The target is YtxJ, a bacterial redox-active protein of the bacillithiol system. The site is a largely helical surface, where a hydrophobic patch is bordered by loops and by polar and charged side chains. The binder is a 91-residue minibinder that lays two helices against it.

Target sequence: MGIFDRFKSNHESTKQEKGGQTKAVISMPWAVLIRPDQINDLLNQSHEQTVLVFKHSTRCIISSMVLRALESNADQLSGLGNWYYLDLIANRACSNQVAQQLGVIHQSPQLIILKDGAVVWEASHQSISPETILAVLTSE

Starting binder sequence: SSPDEEELEEELQEMQQVLRYLRARFEDIQAKPRGKKRRQLRILQEDVAKGQRQLRRMEREYGGDNPRLQRLMRGMRRLREAVRAALRRLQ

Backbone model:
């Protein structure tokens, strides 16, 4: 069972203190994307902050490993924008509308980055890495 | 092909993607500064161990004579050994 399962049941409260010193554990600040009508909200948000949508399949081993890689790099990734999780198995209607409305071919796992009301980058499988995401979003 | 053969083919394709992903992660982690490598390599080591367990389950269920399965098992074993060696170099 991974940190993702805790997120699904009782999300994002992962801050811990160790010993007598305060040391914040940074975790990914996942919001959930479950309904098709949220997609317009995400596009609107993308005019103010980068929006990152991670499409996850709970039936896919590689999707779980990609999720672990993102979570273990939350210190570098969490501040890049508004992070959304979409469970493909539980929310097929939403997943279908993401592909249809955003003009992406469905893949599992898939990361979609939105800026200024448009898809500016997407990747799947081994192309989803903390290092690539950082390069894409901090390339100057 | 029979349903069992289709299922095996799907699992082999999935594990090939897993091995490809884990190799890419290993290369990406090795480019990191030394201070960042150890934690990422330990996480990778756990994922490689998961991949190995899945391949061993497949060997039990489908038999050990499949050449693609044996290539995946060898590749995963070699990756496990490389990750362990990299961790040893970091102490």
């Amino acid at each position: 069972m991974g940190i993702f399962d805790r997120f699904k049941s009782n999300h994002e409260s992962t801050k811990q203190e160790k010993g007598g010193q305060t040391k914040a554990v940074i975790s990914m600040p996942w919001a959930v994307l479950i309904r098709p009508d949220q997609i317009n909200d995400l596009l609107n948000q993308s005019h103010e902050q980068t929006v990152l949508v991670f499409k996850h399949s709970t039936r896919c081993i590689i999707s779980s490993m990609v999720l672990r890689a993102l979570e273990s790099n939350a210190d570098q990734l969490s501040g890049l924008g508004n992070w959304y999780y979409l469970d493909l198995i539980a929310n097929r209607a939403c997943s279908n509308q993401v592909a249809q409305q955003l003009g992406v071919i469905h893949q599992s796992p898939q990361l979609i980055i939105l800026k200024d009301g448009a898809v500016v980058w997407e990747a799947s499988h081994q192309s989803i890495s903390p290092e690539t995401i950082l390069a894409v979003l901090t390339s100057e | 092909s029979s349903p069992d053969e289709e299922e095996l083919e799907e699992e082999l394709q999935e594990m090939q993607q897993v091995l490809r992903y884990l190799r890419a992660r290993f290369e990406d982690i090795q480019a990191k500064p030394r201070g960042k490598k150890r934690r990422q390599l330990r996480i990778l080591q756990e994922d490689v161990a998961k991949g190995q367990r899945q391949l061993r389950r497949m060997e039990r269920e489908y038999g050990g004579d499949n050449p693609r399965l044996q290539r995946l098992m060898r590749g995963m074993r070699r990756l496990r050994e490389a990750v362990r060696a990299a961790l040893r170099r970091l102490q």

All structures here are computed, and every verdict on binding comes from assessing those predicted interfaces, with nothing measured.

At the start, the binder's first helix covers the target's hydrophobic I61, I62, M65 and V66 and reaches toward its Q126 and E131. The second helix runs past the target's I61, R68, S72 and N73. Each trial mutates the best design so far, called the template, and is compared with it.

Trial 1 combines Y21W, K36F, R39E and I43V, and the binder is predicted to hold the target far more loosely. In the template, Y21 lies against the target's I62, M65, V66 and Q126 and hydrogen bonds to the M65 backbone. The binder's R39 bonds to the backbone of the target's S72, while its K36 and I43 make only glancing contact. The variant cannot be placed reliably, so there are no new contacts to inspect, and no single mutation can be blamed. The starting design remains the template.

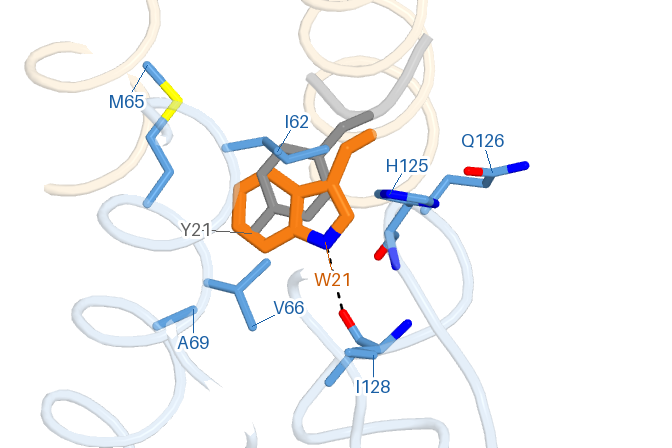
Y21W beside the target's I62, M65, V66 and Q126, with the old side chain gray, the new one orange and target residues blue. Each close-up shows one of several predicted models, with close polar atoms joined by dashes; the text counts only contacts that most of the models share.

Following Q54M in trial 2, the modelled complex is more stable. Both glutamine and methionine rest against the target's I61 from the second helix, but methionine offers a nonpolar surface that plausibly suits isoleucine better. The binder's Q17 and A24 also pick up contacts with the target's I62 and Q126, respectively, so a small shift in fit may contribute. Q54M joins the template.

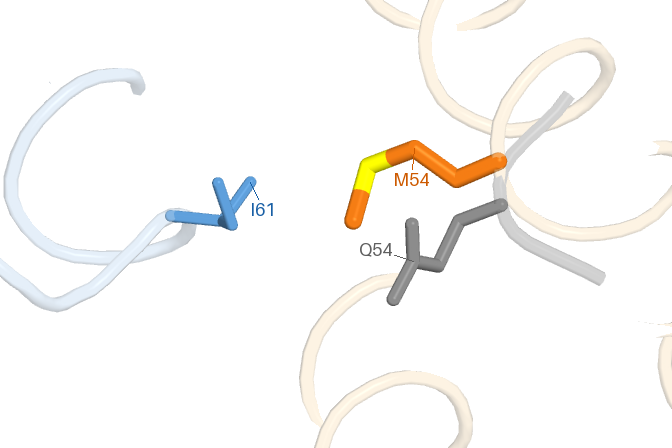
Q54M next to the target's I61.

Trial 3 tests Y21I, and the result is predicted to be a far looser binder than the template, with no dependable placement on the target. Isoleucine is hydrophobic, but it is short and branches close to the backbone. It probably cannot cover the stretch from the target's I62 to Q126 as the tyrosine ring does. Y21 stays.

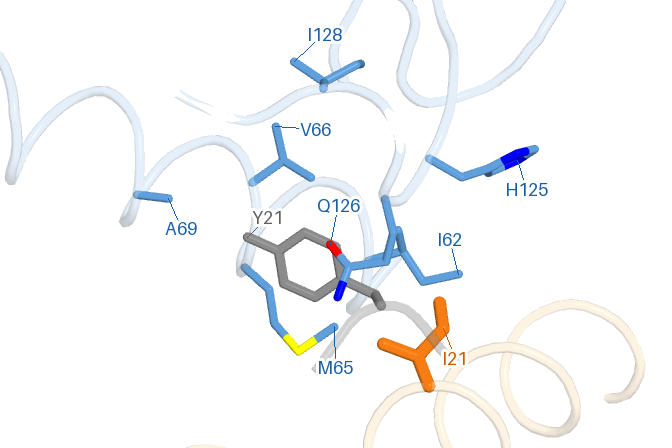
Y21I among the target's I62, M65, V66 and Q126.

Grafting M54I onto the template in trial 4 leaves its predicted grip about the same. Isoleucine touches the target's I61 just as methionine does, suggesting that this position accepts more than one nonpolar shape. Elsewhere the binder's Q17 leaves the target's I62, and Y21 loses its hydrogen bond to the target's backbone, at no evident net cost. The template keeps M54.

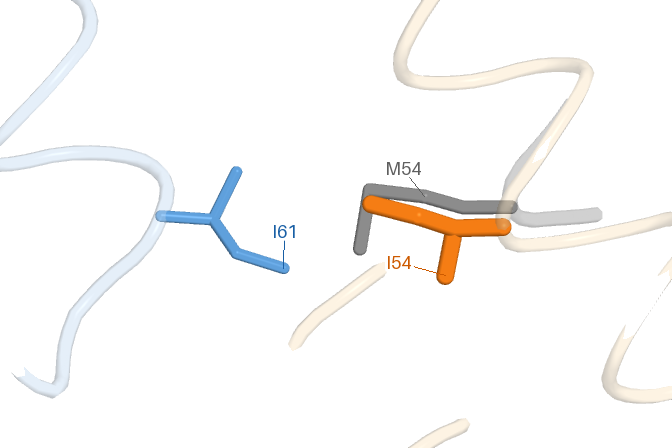
M54I next to the target's I61.

With R25L, in trial 5, the binder is expected to bind far more loosely. The arginine, on the first helix, lies along the target's A69 and forms a salt bridge with its E131. Leucine has neither that reach nor that charge, and makes no lasting contact with the target. The binder's Q17 and R20 lose contacts too, and Y21 gains one with the target's H125 while losing its hydrogen bond. Removing the salt bridge seems to unsettle the helix more widely. R25 is retained.

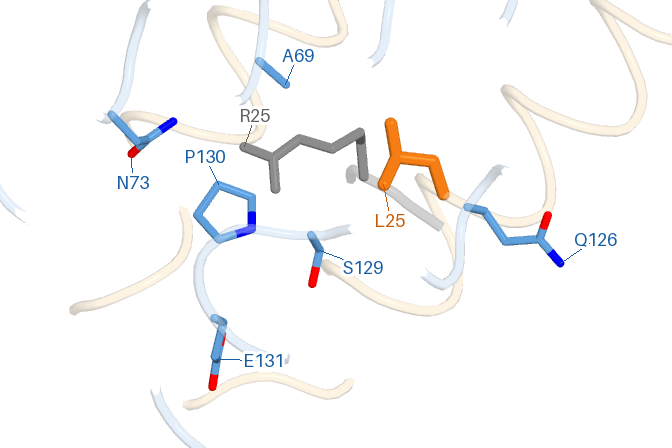
R25L facing the target's A69, P130 and E131.

After K50Q in trial 6, the computed complex is about equally stable. The lysine, on the second helix, only grazes the target's M65, whereas glutamine settles against its I61. Meanwhile the salt bridge between the binder's E46 and the target's R68 disappears. The gain and loss may cancel, or both may be minor. The mutation is not adopted.

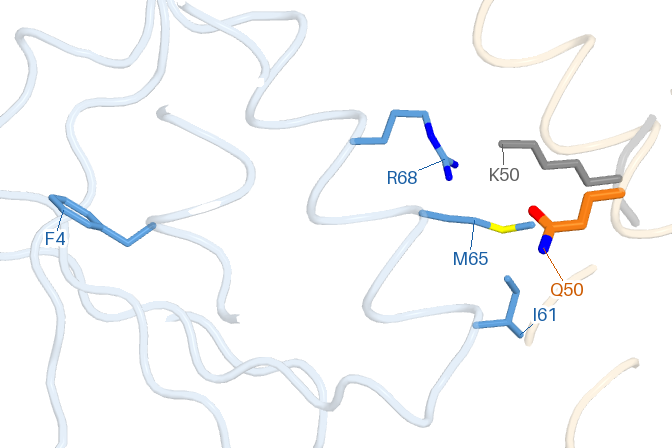
K50Q near the target's I61, M65 and R68.

Trial 7 evaluates Y21L, which gives a far looser binder in the prediction. No trustworthy arrangement emerges to replace the one in which tyrosine meets the target's I62, M65, V66 and Q126. Leucine sits more comfortably in a helix than isoleucine, yet fares similarly, so the missing feature is more likely the broad, flat ring. The template is unchanged.

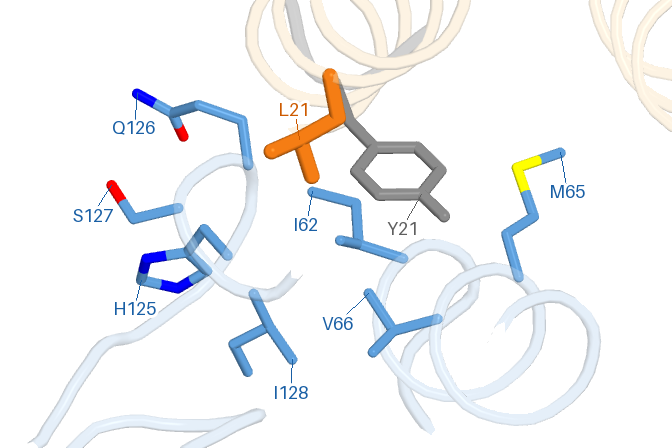
Y21L, overlaid on the template's pose, near the target's I62, M65, V66 and Q126.

Introducing R25Q in trial 8 greatly loosens the predicted grip, and the binder's position becomes uncertain. Glutamine is polar and could in principle hydrogen bond to the target's E131, but it is shorter than arginine and neutral. Polarity alone apparently cannot stand in for the salt bridge, and R25 stays.

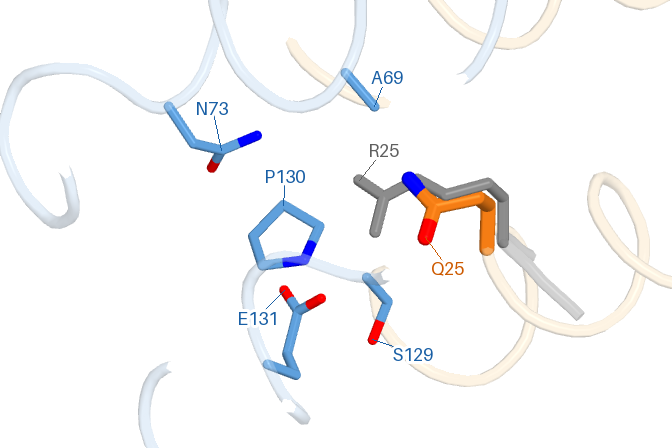
R25Q near the target's A69, P130 and E131.

For R25N, in trial 9, the prediction is much weaker binding, again without a well-defined complex. Asparagine is shorter still, and like leucine and glutamine it has no positive charge to offer the target's E131. These substitutions all remove length and charge together, so they cannot tell us which matters more. The template keeps its arginine.

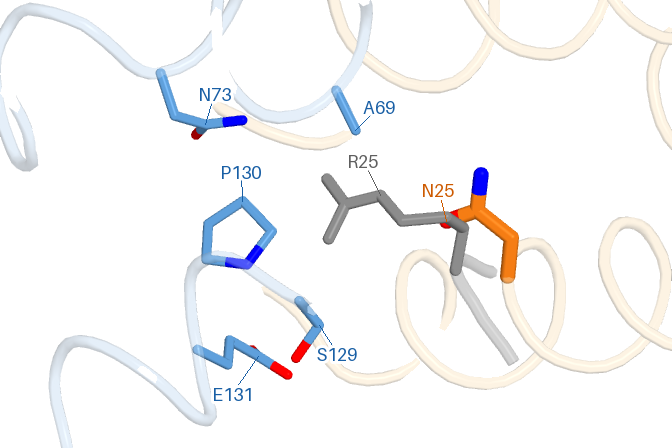
R25N near the target's A69, P130 and E131.

Following Y21F in trial 10, the complex is predicted to be more stable. Phenylalanine keeps the ring's contacts with the target's I62, M65, V66 and Q126 and gives up the hydroxyl that bonded to the M65 backbone. That bond is evidently dispensable, perhaps because it does not repay the cost of taking a hydroxyl out of water. The binder's E14 now hydrogen bonds to the backbone of the target's I61, and K50 meets the target's M65, while the contacts made by Q17 and A24 fade. Y21F is carried forward alongside Q54M.

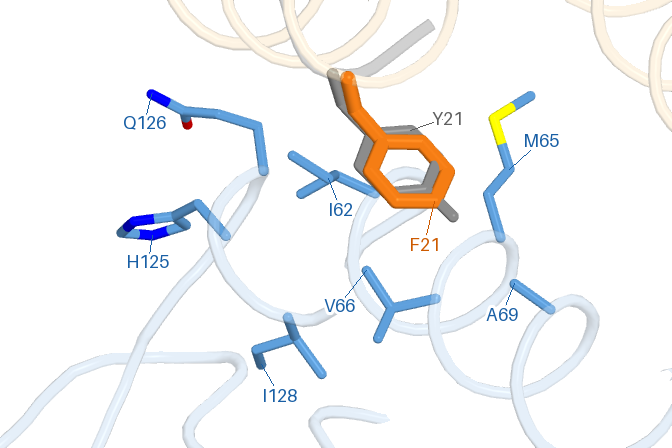
Y21F among the target's I62, M65, V66 and Q126.

Trial 11 examines K36R, and the result is modelled as about as tight a binder as the template. Lysine, on the second helix, already forms a salt bridge with the target's D75. Arginine preserves it and also touches and hydrogen bonds to the target's Q76. Such extra contacts may be worth little at the rim of a site, where water competes for polar groups. K36 remains in the template.

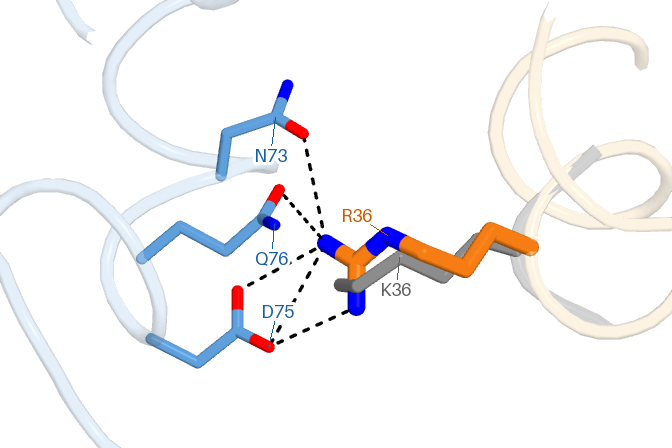
K36R beside the target's N73, D75 and Q76.

Placing I43E on the template in trial 12 sharply weakens its computed grip. Isoleucine only brushes the target's R68 and S72. Glutamate hydrogen bonds to S72, but the binder's Q40 loses a bond to that same serine, and R25 loses contact with the target's P130. The binder's K50 also ends up near the like-charged target R68. The new bond seems merely to replace an old one, while bringing a charge into a partly sheltered spot. I43 is kept.

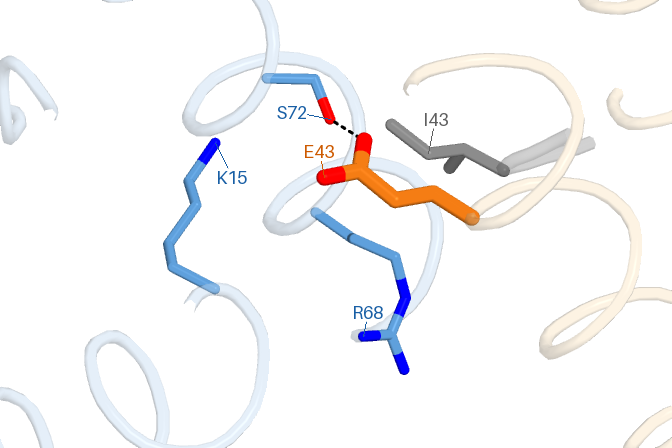
I43E near the target's R68 and S72.

With Q17L, D28Y, Q40R and E46P together, in trial 13, the binder is predicted to bind far more loosely. L17, like the glutamine before it, scarcely reaches the target. Y28 leans on the target's P130 and E131 but lacks the aspartate's hydrogen bond to S129. R40 trades bonds to the target's S72 for a salt bridge with D75, and P46 gives up the salt bridge with R68 while putting a proline into a helix. Despite some new contacts elsewhere, the binder's R25 loses its bridge to the target's E131, and F21 slips off the target's I62. Any of these changes could contribute, and none of the mutations is retained.

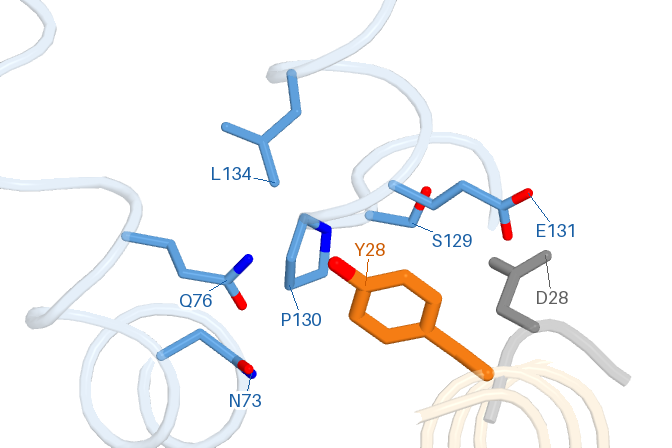
D28Y near the target's S129, P130 and E131.

Following L22Q, A24G, R25H and K32R in trial 14, the modelled complex is far less stable, and its geometry is unreliable. In the template, L22 touches the target's M65, A24 skims its Q126, and both R25 and the loop residue K32 form salt bridges with its E131. Given the earlier trials, replacing R25 with a shorter, mostly neutral histidine is a reasonable suspect. However, a polar group beside the methionine or a glycine in the helix could also hurt. The template stands.

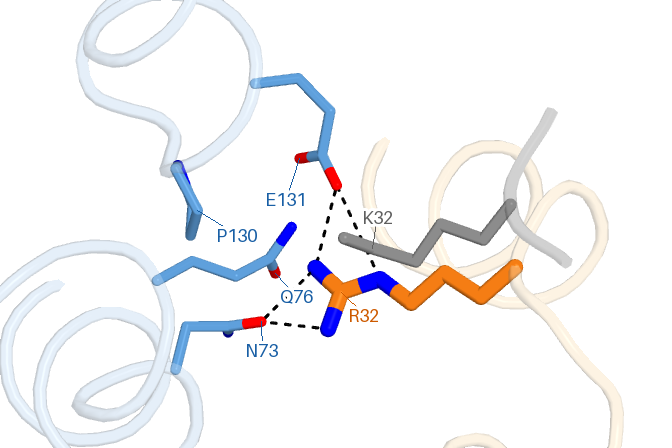
K32R near the target's N73, Q76 and E131.

Trial 15 tests D28E, and the outcome is a looser predicted binder. Both side chains hydrogen bond to the target's S129 and sit against its E131, which shares their negative charge. The longer glutamate leaves that repulsion in place and may crowd the binder's R25, which loses contact with the target's P130. The mutation is dropped.

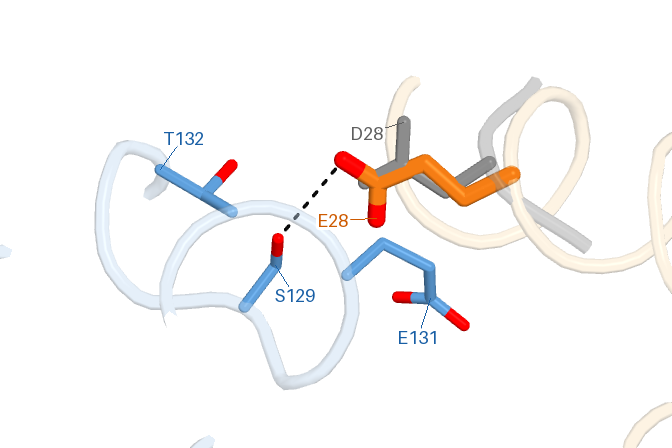
D28E beside the target's S129 and E131.

Grafting Q17Y, D28A, K36R and M54E onto the template in trial 16 improves its predicted grip. Y17 lies against the target's I62 and H125, which glutamine only grazed. A28 gives up the bond to the target's S129 but still touches E131, now without a repelling charge. R36 keeps the bridge to the target's D75 and adds contact with Q76, while E54 still meets the target's I61. The binder's E14 also nestles against the target's C60 and I62, although R25 and K32 lose contacts with the target's A69 and N73, respectively.

The added ring and the relieved repulsion are attractive explanations, but neither is tested alone. K36R made little difference by itself, and the effect of M54E could go either way. All four mutations enter the template.

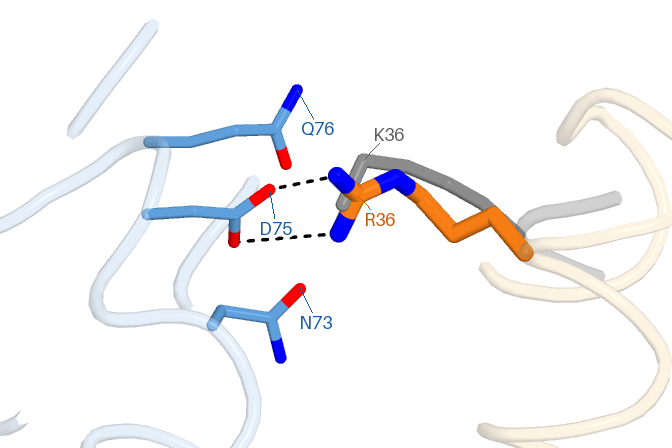
K36R beside the target's N73, D75 and Q76.

With R20K, in trial 17, the binder is expected to hold the target much as the template does. Either long, positive side chain rests against the target's Q126 from the first helix, so this contact does not appear to need arginine in particular. A new hydrogen bond from the binder's R36 to the target's N73 brings no clear benefit. R20 stays.

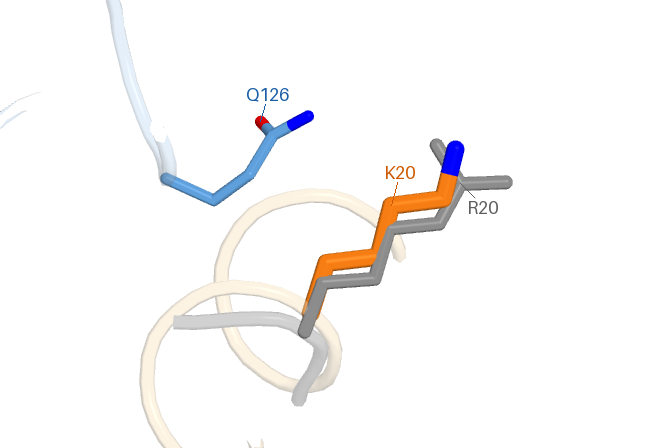
R20K next to the target's Q126.

After D47K in trial 18, the complex is predicted to be far less stable, with no reliable binding position. The aspartate, on the second helix, touches the target's M65 and forms a salt bridge with its R68. Lysine would turn that attraction into repulsion right beside the hydrophobic patch, which probably explains the result. D47 is retained.

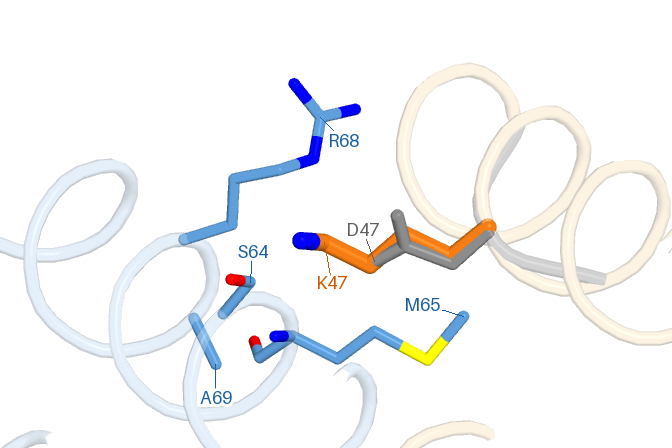
D47K, overlaid on the template's pose, near the target's M65 and R68.

The best design overall is the template from trial 16, which differs from the start by Q17Y, Y21F, D28A, K36R and Q54E. It is predicted to bind far better than the starting design, and its interface is modelled with confidence.

Final binder sequence: SSPDEEELEEELQEMQYVLRFLRARFEAIQAKPRGRKRRQLRILQEDVAKGQRELRRMEREYGGDNPRLQRLMRGMRRLREAVRAALRRLQ

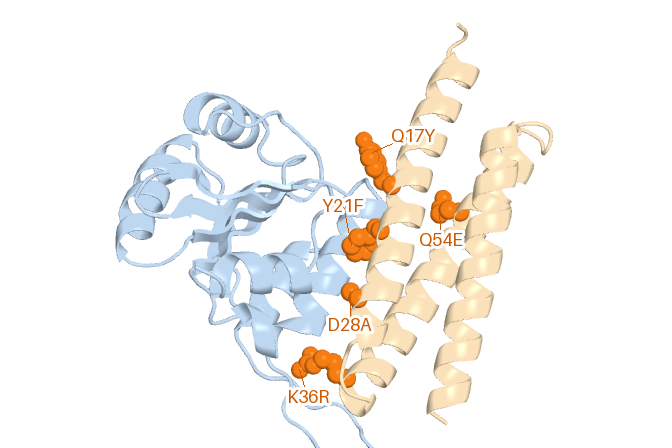
The whole final complex, with the target pale blue, the binder pale orange and the side chains that differ from the start as orange spheres.

For this target, the predictions favor a hydrophobic center held between charge pairs. Binder position 21 does best with phenylalanine over the target's I62, M65 and V66, with tyrosine next. The binder's V18 and L22 add to that cover, and its E14 bonds to the target's backbone at I61 and I62. On one side, position 25 calls for the long, positive arginine that reaches the target's E131. On the other, position 47 favors a negative side chain facing the target's R68.

The edges look more forgiving. Lysine and arginine serve equally at binder positions 20 and 36, and position 50 accepts glutamine. Methionine or isoleucine suits position 54 beside the target's I61, though the best design carries glutamate there. Tyrosine at 17 and alanine at 28 are favored only as part of a group.

The predictions argue against branched aliphatic side chains at binder position 21, shorter neutral ones at 25, glutamate at 28 or 43, and a positive charge at 47. They also suggest that an added hydrogen bond is worth less here than preserving the ring's fit and the salt bridges on either side of it.